Mutations in a minibinder against a Mycobacteroides LGFP repeat-containing protein

The target was an LGFP repeat-containing protein from Mycobacteroides, and the sequence used may be just one domain of it. Its site combined loops with neighboring strand and helix residues, and was largely polar, with a few aromatic and aliphatic side chains.

Target sequence: MAKWNTLNDVQKKDLGAPYDNQKETLDRSGVYQQFDGGVLIYRNGEPVYFVWGKIRDTWNENQASQGKLGYPTADEVTESDGSFKSTFEHGTITFKVGDADAKVSLTN

Starting binder, 68 residues: LPEITSVVAEPLWRRKGSEHVVDHILGVEDENGKRTPRGYRTVTAKTRAEAEAAVRRVVAEFEREVRQ

Computed backbone of the complex, before any changes:
Amino acid sequence: MAKWNTLNDVQKKDLGAPYDNQKETLDRSGVYQQFDGGVLIYRNGEPVYFVWGKIRDTWNENQASQGKLGYPTADEVTESDGSFKSTFEHGTITFKVGDADAKVSLTN
Amino acid sequence: LPEITSVVAEPLWRRKGSEHVVDHILGVEDENGKRTPRGYRTVTAKTRAEAEAAVRRVVAEFEREVRQ
């Protein structure tokens, strides 16, 4: 709830309507709420983070918190080259506008 | 070995072009409340309403497989 209040009007519009109610992740290690434009999610005891747009879509395709990347550990950032990056427990996803797909990188 | 008492699903919304895609992590819950992932299913539709209907069918199919 407090995390929602940190969004500006453009971000709230981009997030859109809730797709569903707030739910526990499958193994109950966290809580999420899906929106048209992204997801709010936290691991129990950790801060809430947003995962947006194409990066959210790619993370979901990789089984989200239950997959190899795990939970997000920070909000999405814009890199100096204009690409977007989200950091997860076990890797990152980056997306450059104009590319067909986001890039998943797992930490060794 | 604990008995399976129900199925569970984690719906994961995403877009593919103009289409709605809903991935599902599908799992089971045992008599102790422990949840274990068992499968992964994807539905695609042109509208959210069609996607939601397809999701219900996929979850129902998974439940039948588990109860088998």
């Amino acid at each position: 709830m407090a995390k929602w209040n940190t969004l500006n009007d453009v971000q709230k519009k981009d997030l859109g309507a809730p797709y569903d109610n707030q739910k526990e992740t499958l193994d109950r290690s966290g809580v999420y709420q899906q929106f048209d434009g992204g997801v709010l999610i936290y691991r129990n005891g950790e801060p809430v983070y947003f995962v947006w747009g194409k990066i959210r879509d790619t993370w979901n395709e990789n089984q989200a918190s239950q997959g190899k990347l795990g939970y997000p550990t920070a909000d999405e950032v814009t890199e100096s080259d204009g690409s977007f990056k989200s950091t997860f427990e076990h890797g990152t996803i980056t997306f450059k506008v104009g590319d067909a797909d986001a890039k998943v990188s797992l930490t060794n | 070995l604990p008995e399976i008492t129900s199925v569970v699903a984690e719906p994961l919304w995403r877009r593919k072009g103009s289409e709605h895609v809903v991935d599902h992590i599908l799992g089971v819950e045992d008599e102790n409340g422990k949840r274990t992932p068992r499968g992964y299913r994807t539905v695609t539709a042109k509208t959210r309403a069609e996607a939601e209907a397809a999701v219900r069918r996929v979850v129902a199919e998974f439940e039948r497989e588990v109860r088998q």

In the starting model, binder residues 12 to 15 formed a strand that met target Y19 and made backbone hydrogen bonds to target R56, D57 and N60. Other binder strands lay against target L26, R28, Q63 and Q66. All structures and outcomes here came from predicting and comparing complexes, not from measurement. Each mutant was made from, and judged against, the best design at that point, called the parent. Mutations always refer to the binder.

Mutant 1. E29D shortened a strand glutamate that formed a salt bridge with target R28. The modelled interaction got much stronger, and this mutant became the parent. D29 kept the salt bridge, while binder E10 stopped packing against target L26. Aspartate may have held the charge in a better position on this backbone, but the contacts did not explain so large a gain.

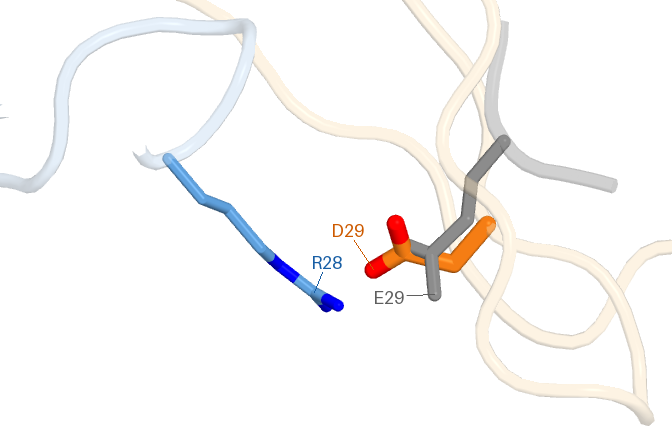
E29D beside target R28, with the old side chain in gray, the new one in orange and the target in blue. Each close-up shows one of several predicted models, with close polar atoms joined by dashes; the text counts only contacts that most of the models share.

Mutant 2. W13M+H20D+R35Y+P37E altered three strands. Binder W13 had rested on target Y19 and Q34, with its backbone bonded to N60, and binder H20 had grazed Y19. Binder R35 and P37 had both touched target L26, and R35 also met target R28 and formed a salt bridge with E24. The calculation strongly disfavored the set and gave no reliable placement of the binder. Losing an aromatic ring or a charge pair could each have mattered, but their effects could not be separated.

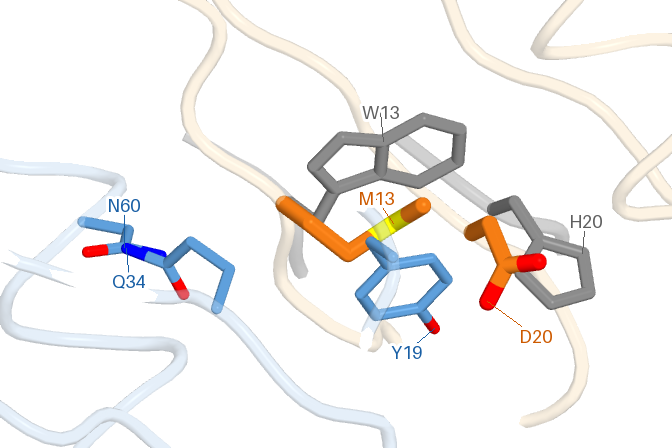
W13M and H20D superimposed on the parent's pose, with target Y19, Q34 and N60.

Mutant 3. G27F put a ring on a strand glycine that only brushed target L26. It was predicted to destabilize the complex severely, and the binding arrangement became uncertain. There may have been too little room for phenylalanine, or the strand may have relied on the backbone freedom of glycine.

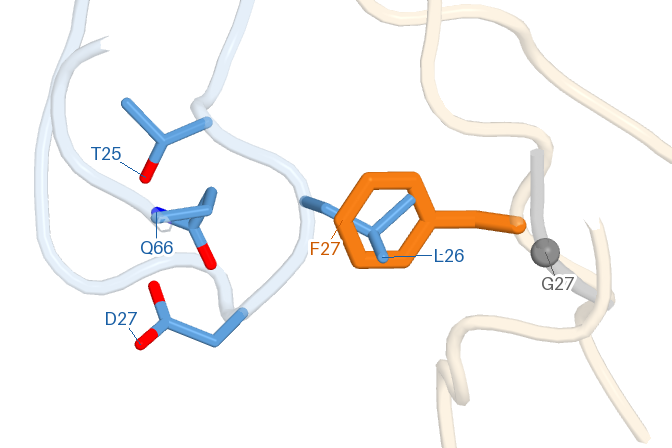
G27F superimposed on the parent's pose, with target T25, L26, D27 and Q66.

Mutant 4. In P11V+L12Y+S18K+D23N, the old proline had touched target K23, and the leucine had sat against target N60, Q63 and A64. Binder S18 had no consistent partner, and binder D23 lightly met target N60 and E61. The combination was predicted to be very harmful, leaving no trustworthy contacts to inspect. Binder L12 was the most engaged of the replaced residues and so a reasonable suspect, though this mutant did not isolate it.

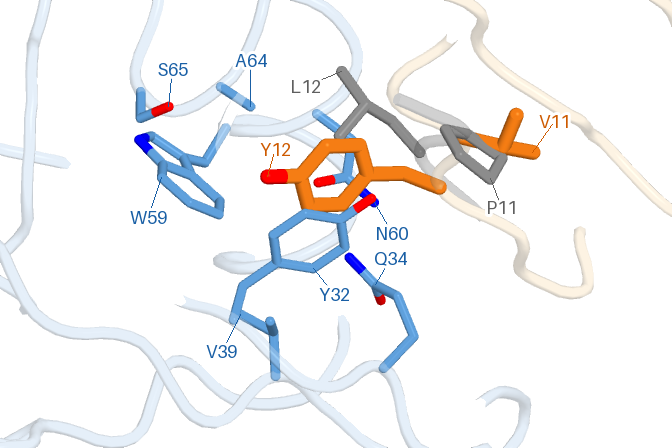
L12Y and P11V among target residues including Y32, Q34, N60 and A64.

Mutant 5. I25F enlarged a strand side chain lying against target L26, Q63 and Q66. The modelled interaction got far weaker, with no well-defined docking. Both residues are hydrophobic, so the likelier problem was the bulk and shape of the ring between these target loops.

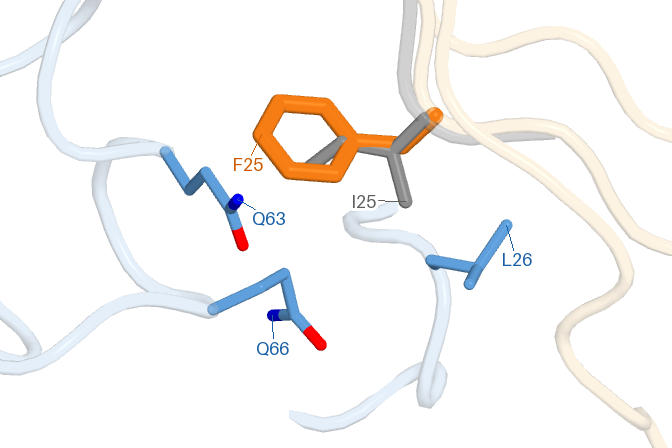
I25F overlaid on the parent's pose, with target L26, Q63 and Q66.

Mutant 6. W13D replaced the tryptophan that contacted target Y19 and Q34 and whose backbone bonded to target N60. This was heavily disfavored by the calculation, and the binder could not be placed with confidence. A small, charged aspartate probably could not replace the broad packing surface of an indole, and it is also a poor strand former.

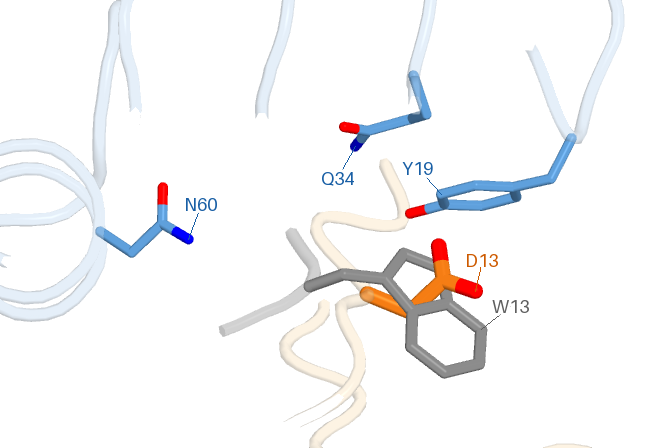
W13D with target Y19, Q34 and N60.

Mutant 7. E10N+R15V+H20Q+L26F changed one loop and three strand positions. Binder E10 had lain against target T25 and Y32 and hydrogen-bonded to the backbone of target L26, while the backbone of binder R15 bonded to target D57. Binder H20 and L26 had only glanced off target Y19 and L26, respectively. Together the mutations were predicted to destabilize the complex greatly, and no dependable pose emerged. The shorter asparagine might have failed to reach the target backbone, but that was only one possible cause.

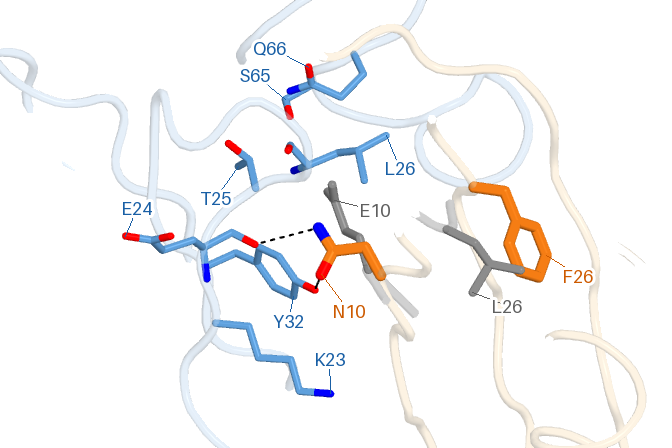
E10N and L26F near target residues including T25, L26, Y32 and Q66.

Mutant 8. L12Y, this time alone, replaced the leucine nestled against target N60, Q63 and A64. The prediction was that it would be very harmful, and the bound geometry was unresolved. The longer, polar-tipped ring presumably fitted poorly where leucine sat against the end of the target helix. This mutation could have sufficed to cause the loss in mutant 4.

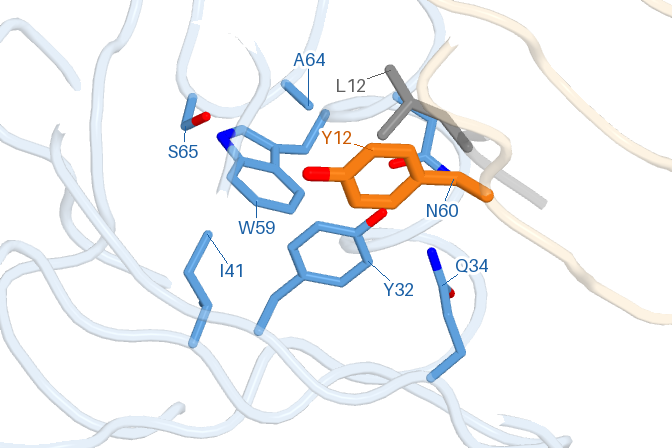
L12Y among target residues including Y32, Q34, W59, N60 and A64.

Mutant 9. H20F exchanged a strand histidine that made only slight contact with target Y19. It was predicted to stabilize the complex, and the new parent carried E29D+H20F. Binder F20 now packed against target Y19. A slightly larger, less polar ring probably made a better partner for the tyrosine, which binder W13 and R48 also touched.

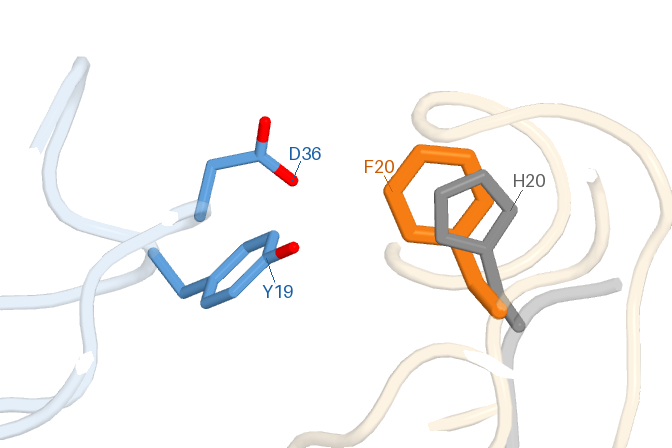
H20F with target Y19 and D36.

Mutant 10. Y40F removed the hydroxyl from a strand tyrosine resting on target Q63. The modelled interaction became much weaker. F40 still met Q63, but binder P11 lost target K23, and binder R48 lost its hydrogen bond to the backbone of target P18. These changes elsewhere suggested a shift in how the binder sat, though the local contacts did not explain the penalty.

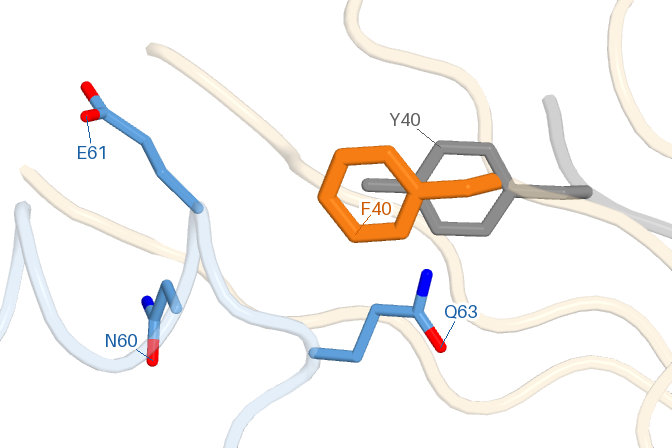
Y40F with target N60, E61 and Q63.

Mutant 11. V8E+L12Y+F20Y+R48K spanned the interface. Binder V8 had skimmed target L26, and binder L12 had contacted target N60, Q63 and A64. Binder F20 and R48 had both leaned on target Y19, with R48 also bonded to the backbone of target P18. The calculation disfavored this mutant by a wide margin and found no convincing pose. L12Y had already been damaging alone, so little could be inferred about the other mutations.

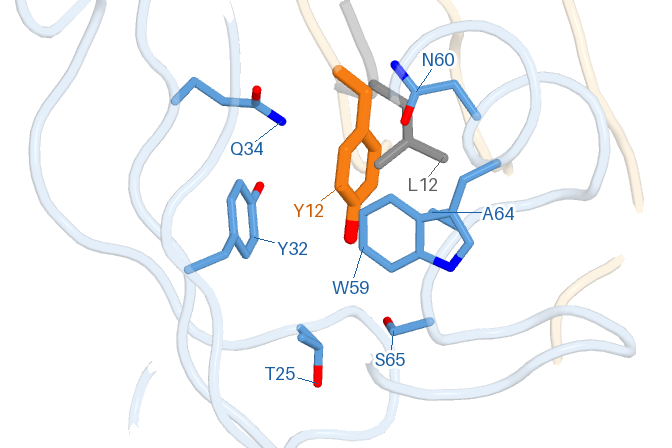
L12Y with target residues including T25, Y32, Q34, N60 and A64.

Mutant 12. V8D placed a charge at a strand position on the fringe of target L26. It was predicted to be highly harmful. D8 stayed in marginal contact with L26, but binder P11 left target K23, and target R28 lost both its hydrogen bond to the backbone of binder G33 and its packing with binder R35. Aspartate suits a strand and a neighboring leucine less well than valine does, which may have unsettled this side of the interface.

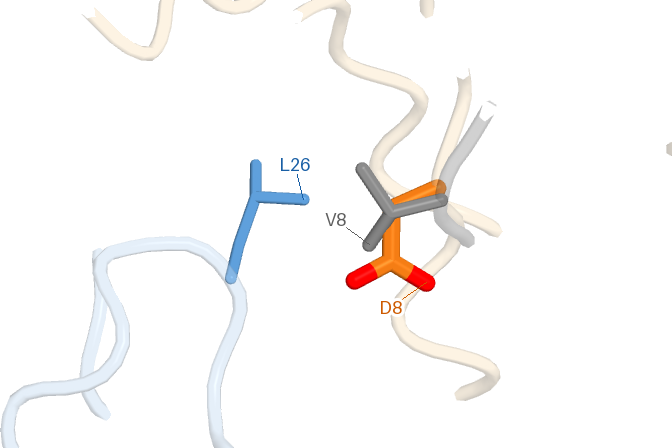
V8D beside target L26.

Mutant 13. L12Y+W13F+D29L+R48K replaced four contacting residues. Binder L12 had met target N60, Q63 and A64, and binder W13 had touched target Y19 and Q34, with backbone bonds to R56 and N60. Binder D29 had paired with target R28, and binder R48 had engaged target P18 and Y19. The modelled interaction weakened sharply. Y12 reached target Y32, Q34 and V39, keeping N60 and A64 but not Q63. F13 stayed on target Y19, with its backbone bonded to Q34 and R56. L29 had no stable partner, and K48 kept only the contact with Y19. Binder E10 and D23 gained contacts with target L26 and N60, respectively, whereas binder P11, R14 and R15 lost theirs with target K23, E61 and D57. The added packing apparently did not repay a lost salt bridge and rearranged strand contacts, although no single mutation could be blamed.

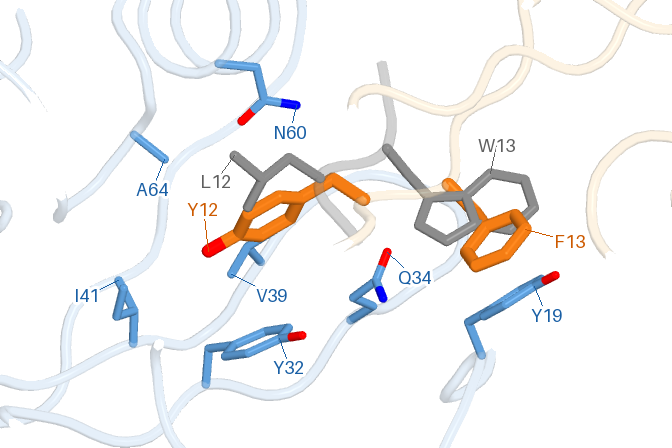
L12Y and W13F with target residues including Y19, Y32, Q34, V39 and N60.

Mutant 14. A9K+L12Y+F20Y+A53E added charges at two alanines with no lasting target contact. It also put tyrosines in place of the leucine on target N60, Q63 and A64 and the phenylalanine on target Y19. Major destabilization of the complex was predicted, and the binder's position was uncertain. L12Y again offered a sufficient explanation, leaving the other mutations unjudged.

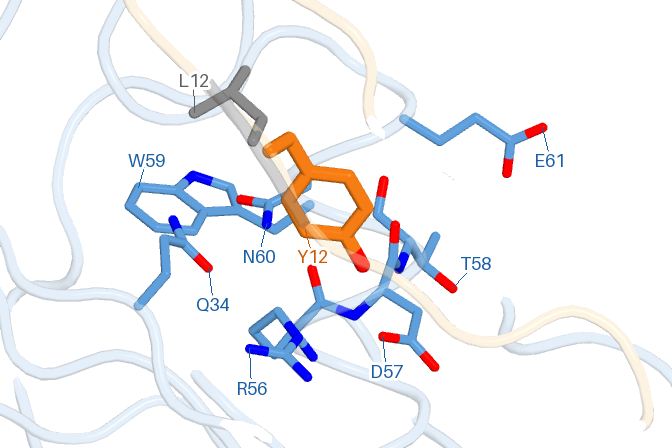
L12Y overlaid on the parent's pose, with target residues including Q34, R56, D57, N60 and E61.

Mutant 15. L12Y+W13F+K16R+R48P changed the leucine beside target N60, Q63 and A64 and the tryptophan engaging target Y19, Q34, R56 and N60. Binder K16 had no regular contact, and binder R48 had met target P18 and Y19. The mutant was strongly disfavored by the calculation, with no credible docking. Besides the likely cost of L12Y, proline would have removed the arginine's hydrogen bond and might have disturbed the binder's helix.

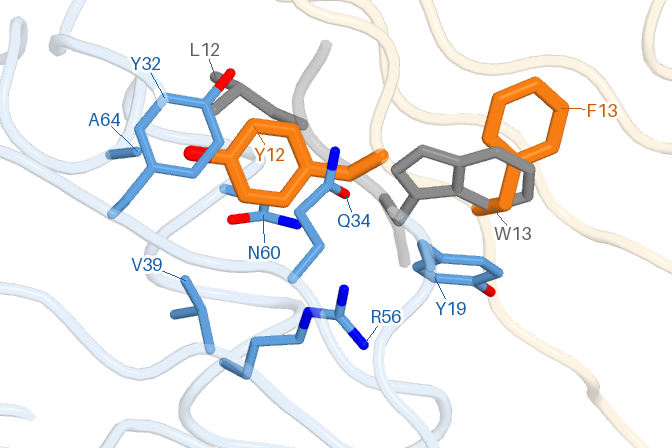
L12Y and W13F near target residues including Y19, Q34, R56 and N60.

Mutant 16. I25E substituted an acid for the isoleucine touching target L26, Q63 and Q66. It was predicted to do substantial harm, and no settled pose was found. Partly burying a charge with no positive partner among these residues was probably costly. Taken with I25F, this suggested a preference for a compact, nonpolar side chain.

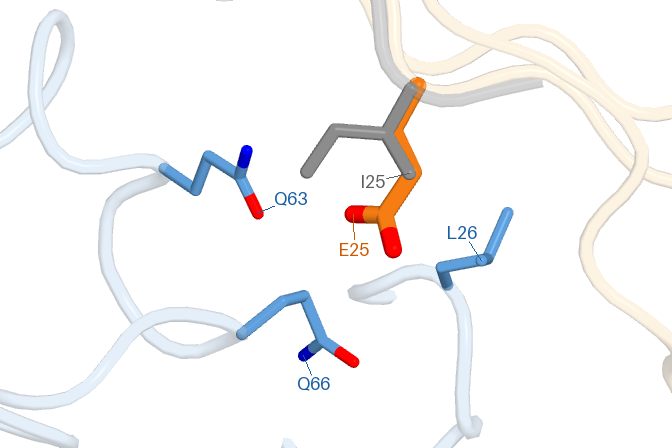
I25E superimposed on the parent's pose, with target L26, Q63 and Q66.

Mutant 17. F20G removed the ring lying against target Y19. The modelled interaction got much weaker, and G20 made no persistent contact. Binder E10 gained target L26, and binder P11 and L12 gained target Y32. However, binder W13 lost its backbone bond to target R56, and binder D29 and G33 lost their polar links to target R28. The result supported a role for aromatic packing at position 20, though glycine may also have loosened the strand.

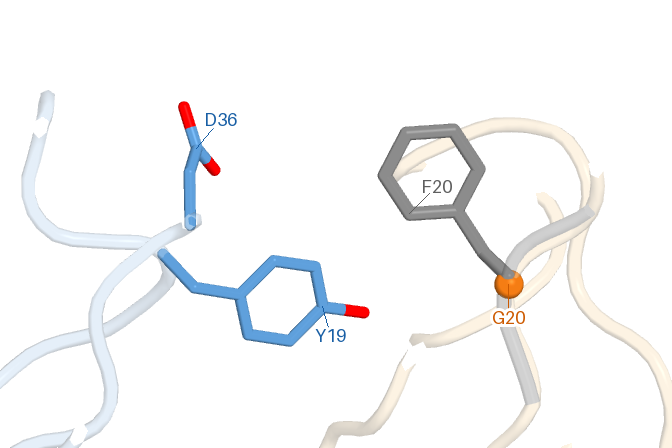
F20G with target Y19 and D36.

Mutant 18. P11V+I25P+D29E+Y40F replaced the loop proline on target K23, the isoleucine on target L26, Q63 and Q66, the aspartate paired with target R28, and the tyrosine on target Q63. The combination was favored by the calculation and became the parent. The backbone of V11 hydrogen-bonded to target Y32, plausibly helped by the amide hydrogen or flexibility that proline lacks. P25 touched only target Q63, E29 kept the salt bridge, and F40 met target E61 as well as Q63. Binder E10 regained packing with target L26, binder L12 traded target Q63 for Y32, and binder R14 formed a salt bridge with target E61. Binder W13 gave up target Q34 and R56. Y40F had been very harmful alone and D29E reversed an earlier gain, so the mutations probably depended on one another, and none could be credited individually.

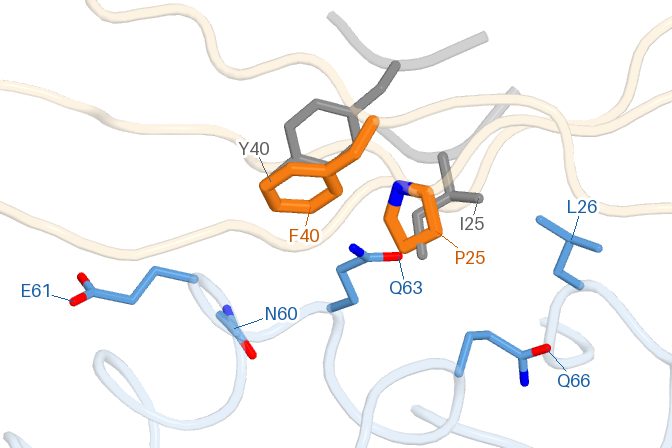
I25P and Y40F with target L26, N60, E61, Q63 and Q66.

Mutant 18 was the best design overall, with a confidently modelled interface and a predicted interaction much stronger than at the start. It differed from the starting binder by P11V+H20F+I25P+Y40F, since position 29 had returned to glutamate.

Final binder: LPEITSVVAEVLWRRKGSEFVVDHPLGVEDENGKRTPRGFRTVTAKTRAEAEAAVRRVVAEFEREVRQ

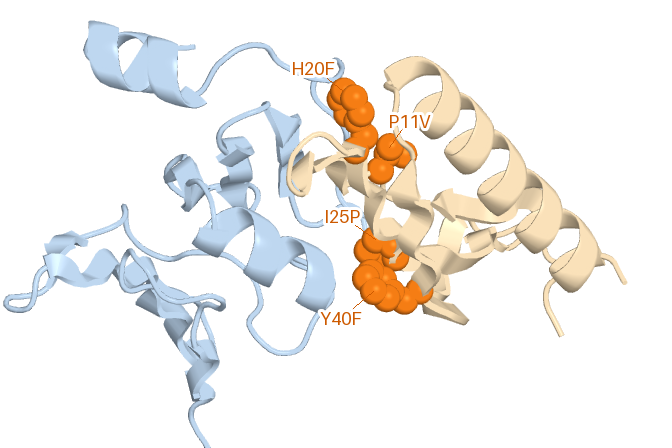
The whole final complex, with the target in pale blue, the binder in pale orange and the side chains that differ from the start as orange spheres.

For this target, the predictions favored a binder strand held to target N60 by backbone hydrogen bonds, with leucine at binder position 12 and tryptophan at 13. They also favored aromatic cover for target Y19, supplied by binder W13 and F20 and supported by R48. Polar contacts surrounded this core: binder E10 bonded to the backbone of target L26, binder R14 and R15 paired with target E61 and D36, and an acid at binder position 29 paired with target R28. Aspartate was preferred there in the starting context, while glutamate served in the final one.

The calculation disfavored tyrosine at binder position 12 in every mutant that carried it. It also disfavored aspartate at 8 or 13, glycine at 20, phenylalanine at 27, and either phenylalanine or glutamate at 25, where compact nonpolar residues fared best. Binder V11, P25 and F40 were favored only as a set, alongside E29, so the predictions supported keeping them together.